Client: My target is an AsnC family transcriptional regulator from the Terrabacteria group: MITAFVLIRARGDRIAALGEAIAELPQVAEVYSVTGPFDLVALLRLQDLEELDDAVTQGILALEGVERTETLLAFRAYPKKLLDQGFALGGE

My starting nanobody is: QLQLVESGGGLVQAGGSLRLSCTASGSVSVQGWFRQGPGKEREFVAYIKVSNGRTYYADSVKGRFTISRDNAKNTLYLQMNSLKSEDTAVYYCAAHTEGPTQERVWGKGTRVTVSS

Predicted structure:
């Protein structure tokens, strides 16, 4: 499983509609309105990198009002410590 | 600054065909078409991913429209067949820049009118 965060700047009148539309994409787990230079952040759960390309190109970039995107591909996770023993869950 | 120049719009009778062109002034990662009909929001028509040639179509145009690209001329085409009055719109070329941040850039649009 691969995790990615897509940062989206949107035309102001489209932010809510885009948030709802992006949340319905099959690869998208969560979408948030955020402060700062971007309007939305989409959390993606993917089986492979080809699926990332499909989600972004077919899913997100095809929507009206998307002005700019930046994709952050996660390569390591830091989950809350599990009950039995401390350990790192990610690789390298 | 990336620029997109469209051409090929016009008046055509229902059932007819048109071909739209869009030339980009620089490198793009994705290039495609949106359209805006009278009183409607702008909607996606088709995209092509430059790196691998994959194409994506809105359901409303599948089987009737074909997107293609001449990479040597940096030019995108939209072949529109079996045109319907519902296809009447201003067609906008759209592209996303290459690099770590993908910025969307729009052309000025070309008008297509389909008369019944």
């Amino acid at each position: 499983m691969i995790t990615a965060f897509v940062l989206i700047r949107a035309r102001g009148d489209r932010i809510a509609a885009l948030g709802e539309a992006i949340a319905e994409l099959p690869q998208v787990a969560e979408v948030y309105s955020v402060t700062g230079p971007f309007d939305l952040v989409a959390l993606l759960r993917l089986q492979d990198l080809e699926e990332l390309d499909d989600a972004v190109t077919q899913g997100i970039l095809a929507l009206e009002g998307v002005e700019r995107t930046e994709t952050l591909l996660a390569f390591r996770a830091y989950p809350k410590k599990l009950l039995d023993q401390g350990f790192a869950l990610g690789g390298e | 600054q990336l620029q997109l120049v469209e051409s090929g719009g016009g008046l055509v009778q229902a059932g007819g065909s048109l071909r739209l062109s869009c030339t980009a002034s620089g490198s793009v990662s994705v290039q495609g078409w949106f359209r805006q009909g009278p009183g409607k929001e702008r909607e996606f028509v088709a995209y092509i991913k430059v790196s691998n040639g994959r194409t994506y179509y809105a359901d409303s145009v599948k089987g009737r429209f074909t997107i293609s690209r001449d990479n040597a001329k940096n030019t995108l085409y939209l072949q529109m067949n079996s045109l319907k009055s519902e296809d009447t719109a201003v067609y906008y070329c759209a592209a996303h820049t290459e690099g770590p941040t993908q910025e969307r850039v729009w052309g000025k649009g070309t008008r297509v009118t389909v008369s019944s």

Where do they meet?

Consultant: The target offers a helix with acidic Glu50, Asp53 and Asp54, then a packing surface of Thr57, Gln58, Leu61 and Ala62, and a strand from Glu67 to Glu70. Numbering is sequential along each chain, not an antibody scheme. Every structure and binding effect here is predicted by computation, not measured.

Client: What does the candidate with K49Y, Q102S and E103H do?

Consultant: It ranks far worse than the start, with no reliable placement on the target. The mutations remove the charges pairing binder Lys49 with target Asp53, and binder Glu103 with target Arg9 and Arg68. That may be the cost, though binder Gln102 also changes.

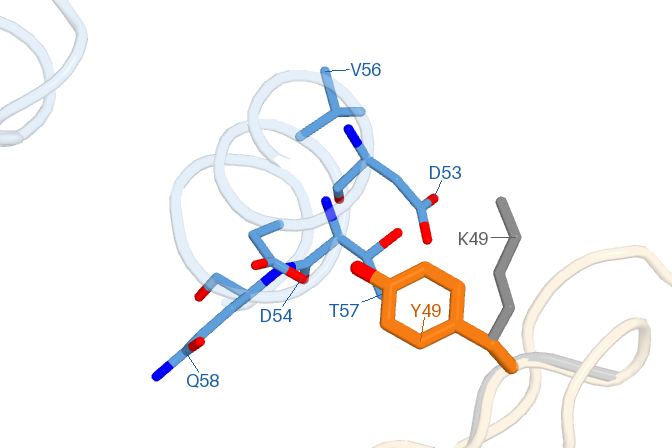
K49Y overlaid on the earlier pose near target Asp53 and Thr57, with the old side chain gray, the new one orange and target residues blue. Only one of the repeated predictions is pictured each time, with dashes for its possible hydrogen bonds; a bond that most other predictions lack is treated as absent in the text.

Client: And H96L, E98D and P100S, all in the binder's CDR3 loop?

Consultant: They come out far behind in the prediction. Originally His96 rests against target Leu61, Pro100 grazes the strand, and Glu98 has no lasting contact. So little contact hardly explains why the model now fails to settle.

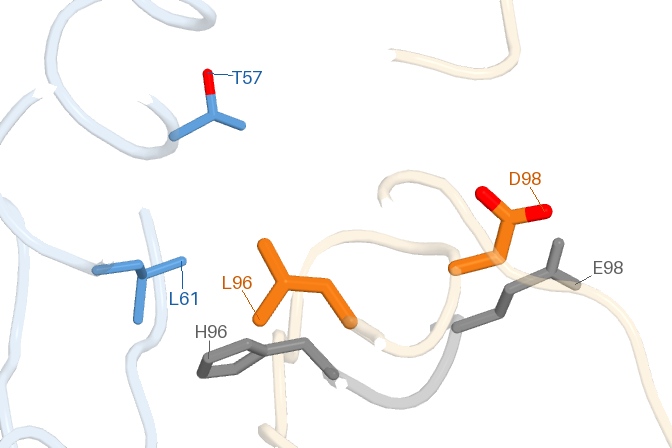
H96L and E98D, with target Thr57 and Leu61.

Client: What about Y56F, P100L and E103L?

Consultant: This candidate also ranks far worse, and its docking is uncertain. Phenylalanine lacks the hydroxyl that binder Tyr56 offers target Asp54, and leucine cannot replace binder Glu103's salt bridges. Either loss could matter.

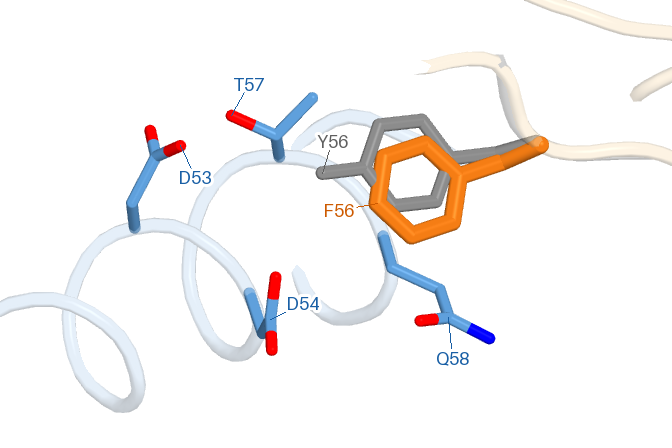
Y56F overlaid on the earlier pose near target Asp54, Thr57 and Gln58.

Client: How do Y47M, R54F and Q102D fare?

Consultant: Far behind the start, without a dependable pose. Binder Tyr47 hydrogen-bonds to the backbone of target Leu61, and binder Arg54 pairs with target Glu50 and Asp54. Neither replacement offers that chemistry, but the mutations share the blame.

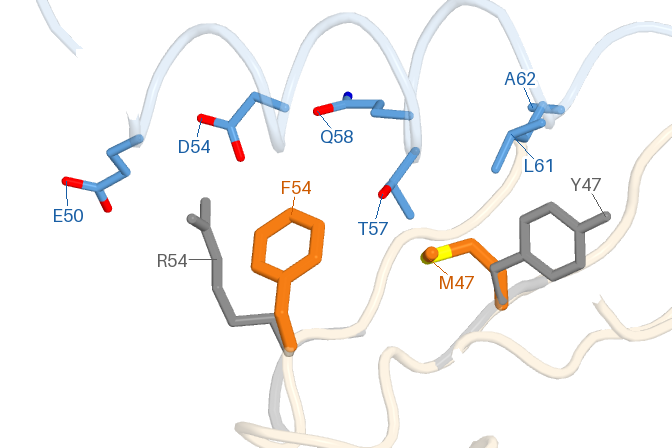
Y47M and R54F overlaid on the earlier pose near target Glu50, Asp54 and Leu61.

Client: And V30L, R54K and P100R?

Consultant: This candidate ranks better and becomes the current lead. In CDR1, Leu30 keeps valine's contact with target Thr57 and also reaches Leu61. Binder Lys54 preserves the salt bridges, while Arg100 packs and pairs with target Glu70, which proline only brushed. Binder Lys49 also gains a hydrogen bond to target Thr57. The added charge pair plausibly helps, though its share is unknown.

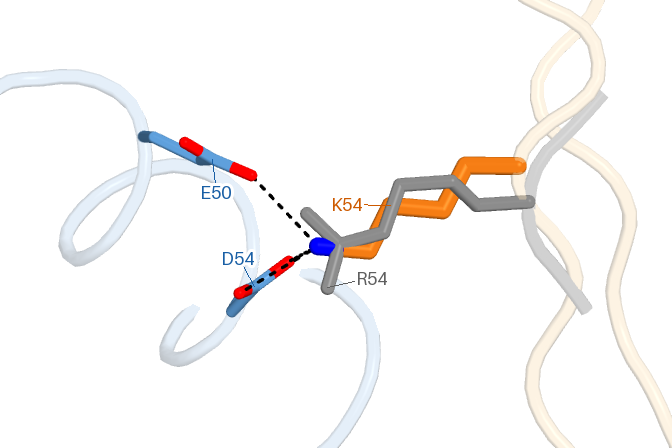
R54K, with target Glu50 and Asp54.

Client: What does R104Y do to that lead?

Consultant: It puts it far behind in the prediction, with no convincing complex. Binder Arg104 hydrogen-bonds to the backbone of target Leu61 and Val66, and tyrosine probably cannot reproduce that arrangement. Its main-chain bond to target Glu67 may suffer too.

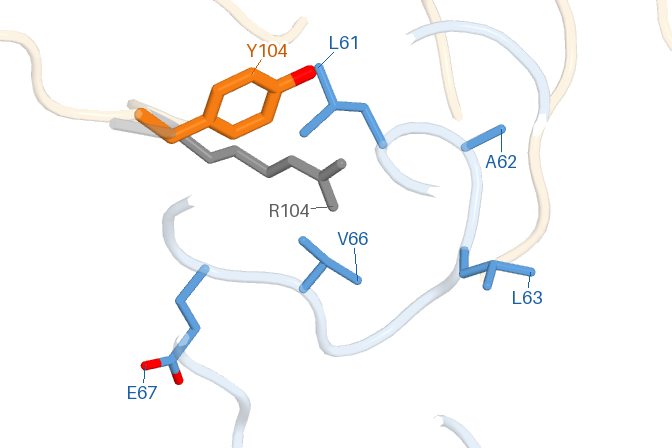
R104Y overlaid on the earlier pose near target Leu61, Val66 and Glu67.

Client: What about Y47R, K49S and Y56W?

Consultant: They rank far worse, leaving the binder's position unresolved. The original residues, in and around CDR2, all grip the target helix. Serine gives up the charge facing target Asp53, while arginine and bulky tryptophan may fit poorly where the tyrosines lay.

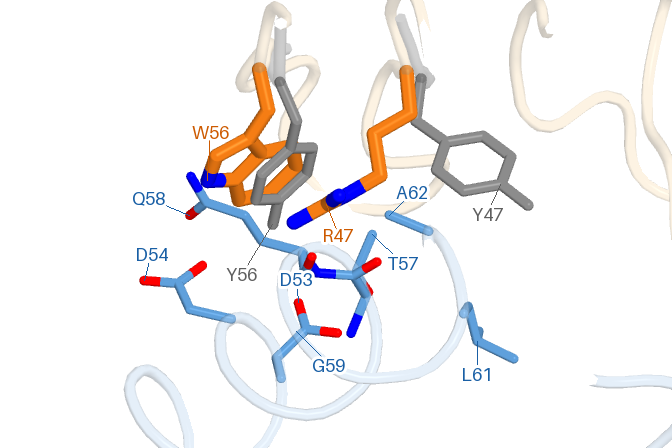
Y47R and Y56W overlaid on the earlier pose near target Asp54, Thr57 and Leu61.

Client: And H96N alone?

Consultant: It comes out far ahead and joins the current lead. Binder His96 packed against target Leu61, which the smaller asparagine scarcely reaches. Binder Thr101 gains a hydrogen bond to target Glu70, yet Lys49 loses its bond to target Thr57, and Arg104 its bonds to target Leu61 and Val66. These contacts don't explain the gain; perhaps the loop sits more comfortably.

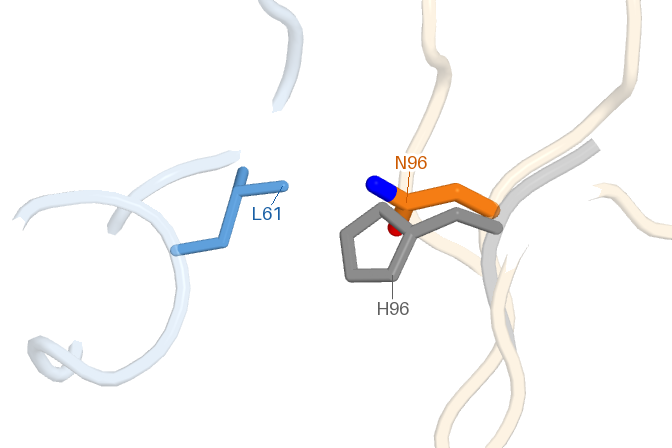
H96N, with target Leu61.

Client: How does K49R compare?

Consultant: It ranks worse. Arginine keeps the salt bridge to target Asp53 and adds a hydrogen bond to Thr57, while binder Tyr56 gains one to target Asp53. The contacts leave the drop unexplained, so extra bonds are no guarantee.

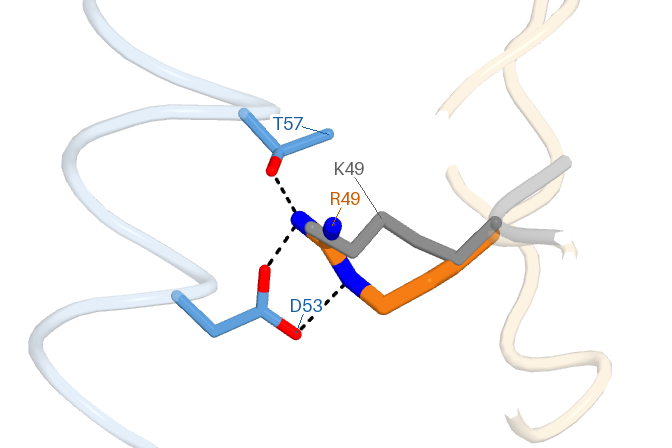
K49R, with target Asp53 and Thr57.

Client: And Y47N?

Consultant: It comes out about level, so the lead keeps Tyr47. The ring covered target Thr57, Leu61 and Ala62; asparagine instead bonds to Thr57's backbone. Binder Tyr56 loses its hold on target Asp54 and Thr57, but binder Asn96 and Arg104 gain contact with target Leu61, which may compensate.

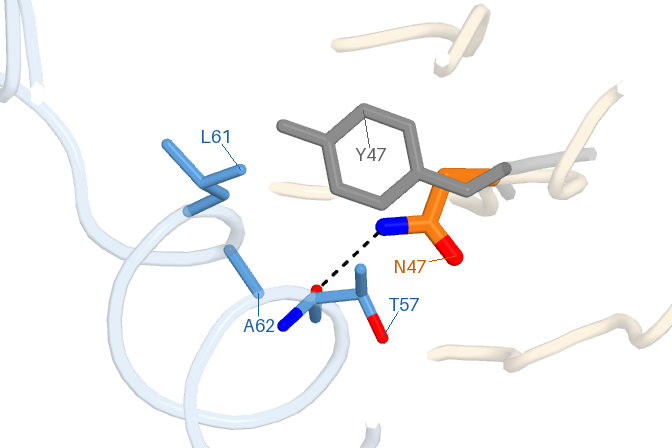
Y47N, with target Thr57, Leu61 and Ala62.

Client: What happens with K49N, Y56H and Q102Y?

Consultant: The candidate falls far behind, and no trustworthy pose emerges. Binder Lys49's pairing with target Asp53 is removed, Tyr56's ring against the helix shrinks, and position 102 grows bulkier beside target Thr69. Any of these might be responsible.

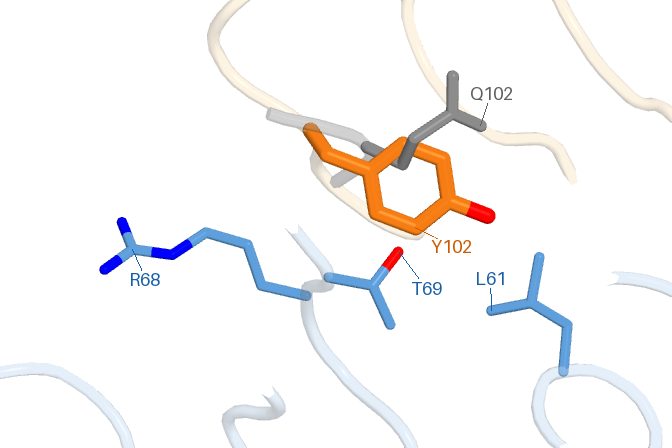
Q102Y overlaid on the earlier pose near target Leu61, Arg68 and Thr69.

Client: And Q102I by itself?

Consultant: That ranks far worse, with no clear docking. Binder Gln102 bonds to target Thr69 backbone to backbone, which isoleucine could in principle also do. Its branched, nonpolar side chain may disturb the loop's fit.

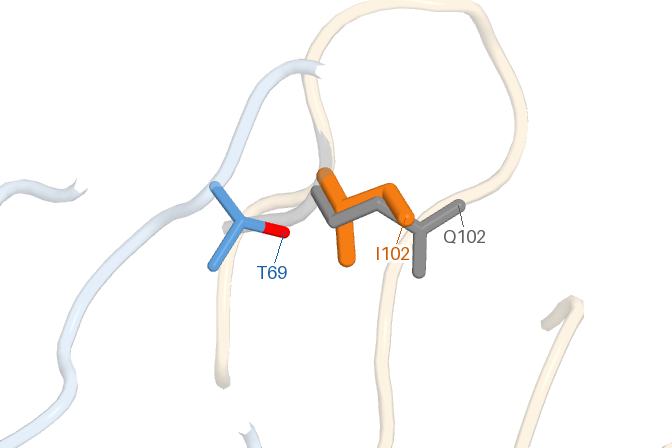
Q102I, with target Thr69.

Client: What about T101N next door?

Consultant: It comes out behind. Binder Thr101 lies against target Arg68 and hydrogen-bonds to Glu70. Asparagine keeps the packing but bonds to Arg68 instead, apparently a poorer exchange.

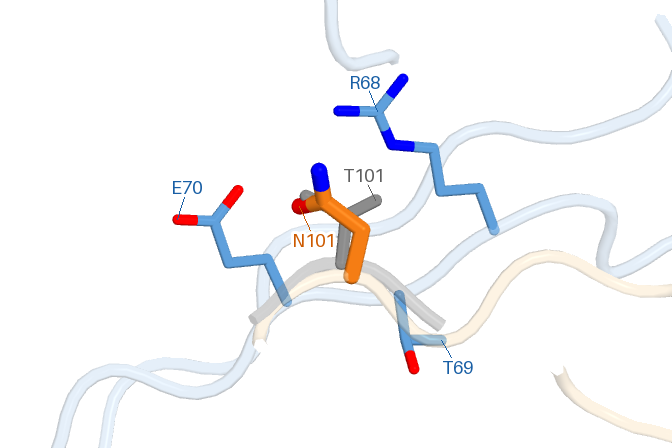
T101N, with target Arg68 and Glu70.

Client: How do K49H, N52E and R100E do?

Consultant: They rank far worse, and the binder cannot be placed with confidence. Its Lys49 and Arg100 paired with target Asp53 and Glu70, and its Asn52 skimmed Asp53. Removing positive charges and adding negative ones beside those acids probably causes repulsion.

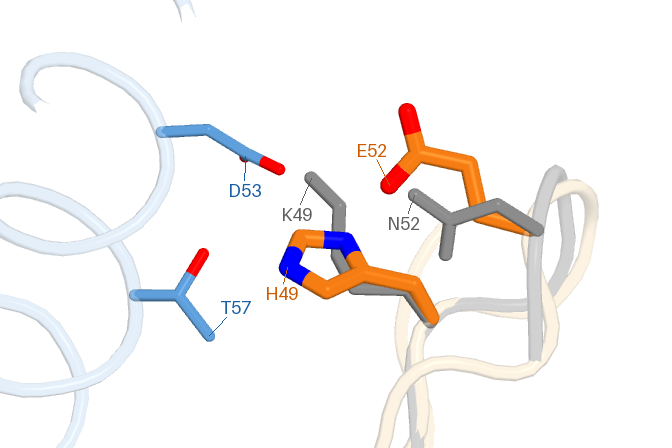
K49H and N52E overlaid on the earlier pose near target Asp53 and Thr57.

Client: And Y47Q?

Consultant: Far behind in the prediction, with no settled complex. Binder Tyr47's packing on the helix is given up, but asparagine was tolerated, so losing the ring cannot be the whole reason. The longer glutamine may miss asparagine's bond to target Thr57.

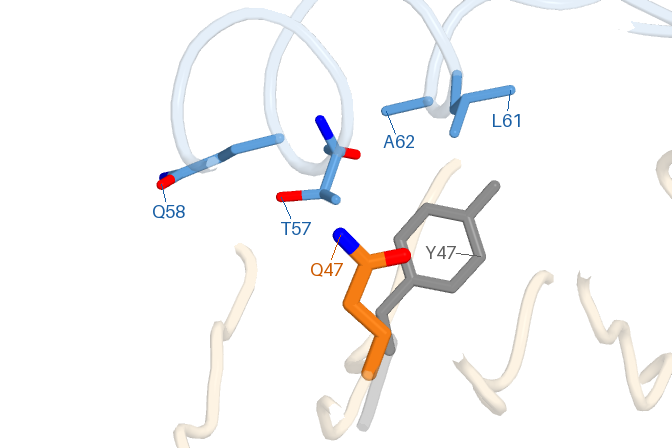
Y47Q, with target Thr57, Leu61 and Ala62.

Client: What about K54R, restoring the original residue?

Consultant: It ranks worse. Both side chains pair with target Glu50 and Asp54, and arginine adds packing on Glu50, as binder Lys49 does on target Asp53. Lysine is favored in this background, though the contacts don't show why.

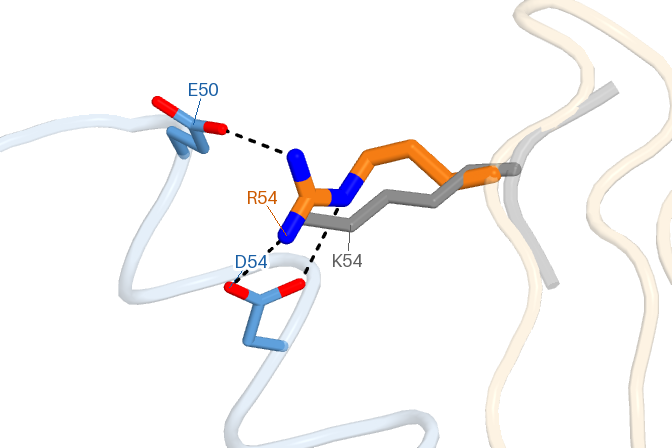
K54R, with target Glu50 and Asp54.

Client: Which design is best overall?

Consultant: The one carrying V30L, R54K, H96N and P100R. It ranks far better than the start, and its predicted interface is moderately confident. Its sequence is: QLQLVESGGGLVQAGGSLRLSCTASGSVSLQGWFRQGPGKEREFVAYIKVSNGKTYYADSVKGRFTISRDNAKNTLYLQMNSLKSEDTAVYYCAANTEGRTQERVWGKGTRVTVSS

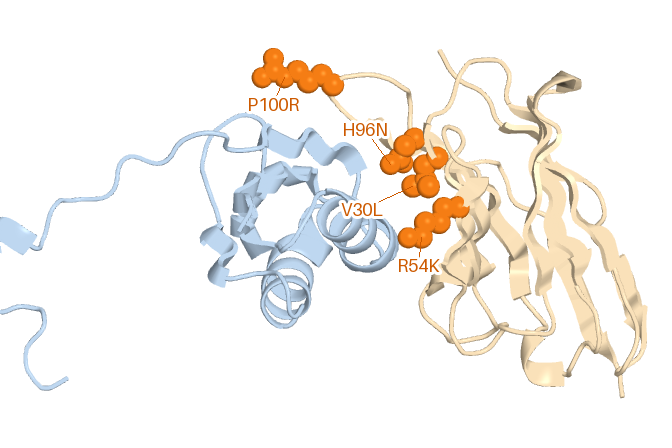
The final complex, with the target pale blue, the binder pale orange and side chains that differ from the start as orange spheres.

Client: So what does this target want from a binder?

Consultant: The predictions favor positive side chains facing its acids: binder Lys49 at target Asp53, Lys54 at target Glu50 and Asp54, and Arg100 at target Glu70. Lysine outranks arginine at both 49 and 54. Binder Leu30, Phe34, Phe44, Tyr47 and Tyr56 cover the helix with nonpolar and aromatic surface, although asparagine also serves at 47.

Along the target strand, they favor keeping binder Thr101 for its hydrogen bond, Glu103 opposite target Arg68, and Gln102 and Arg104 where the backbones pair, with small, polar Asn96 nearby. They disfavor glutamine at 47, asparagine at 101, isoleucine at 102, tyrosine at 104 and, less certainly, acids facing the target's acids or several polar contacts stripped away at once.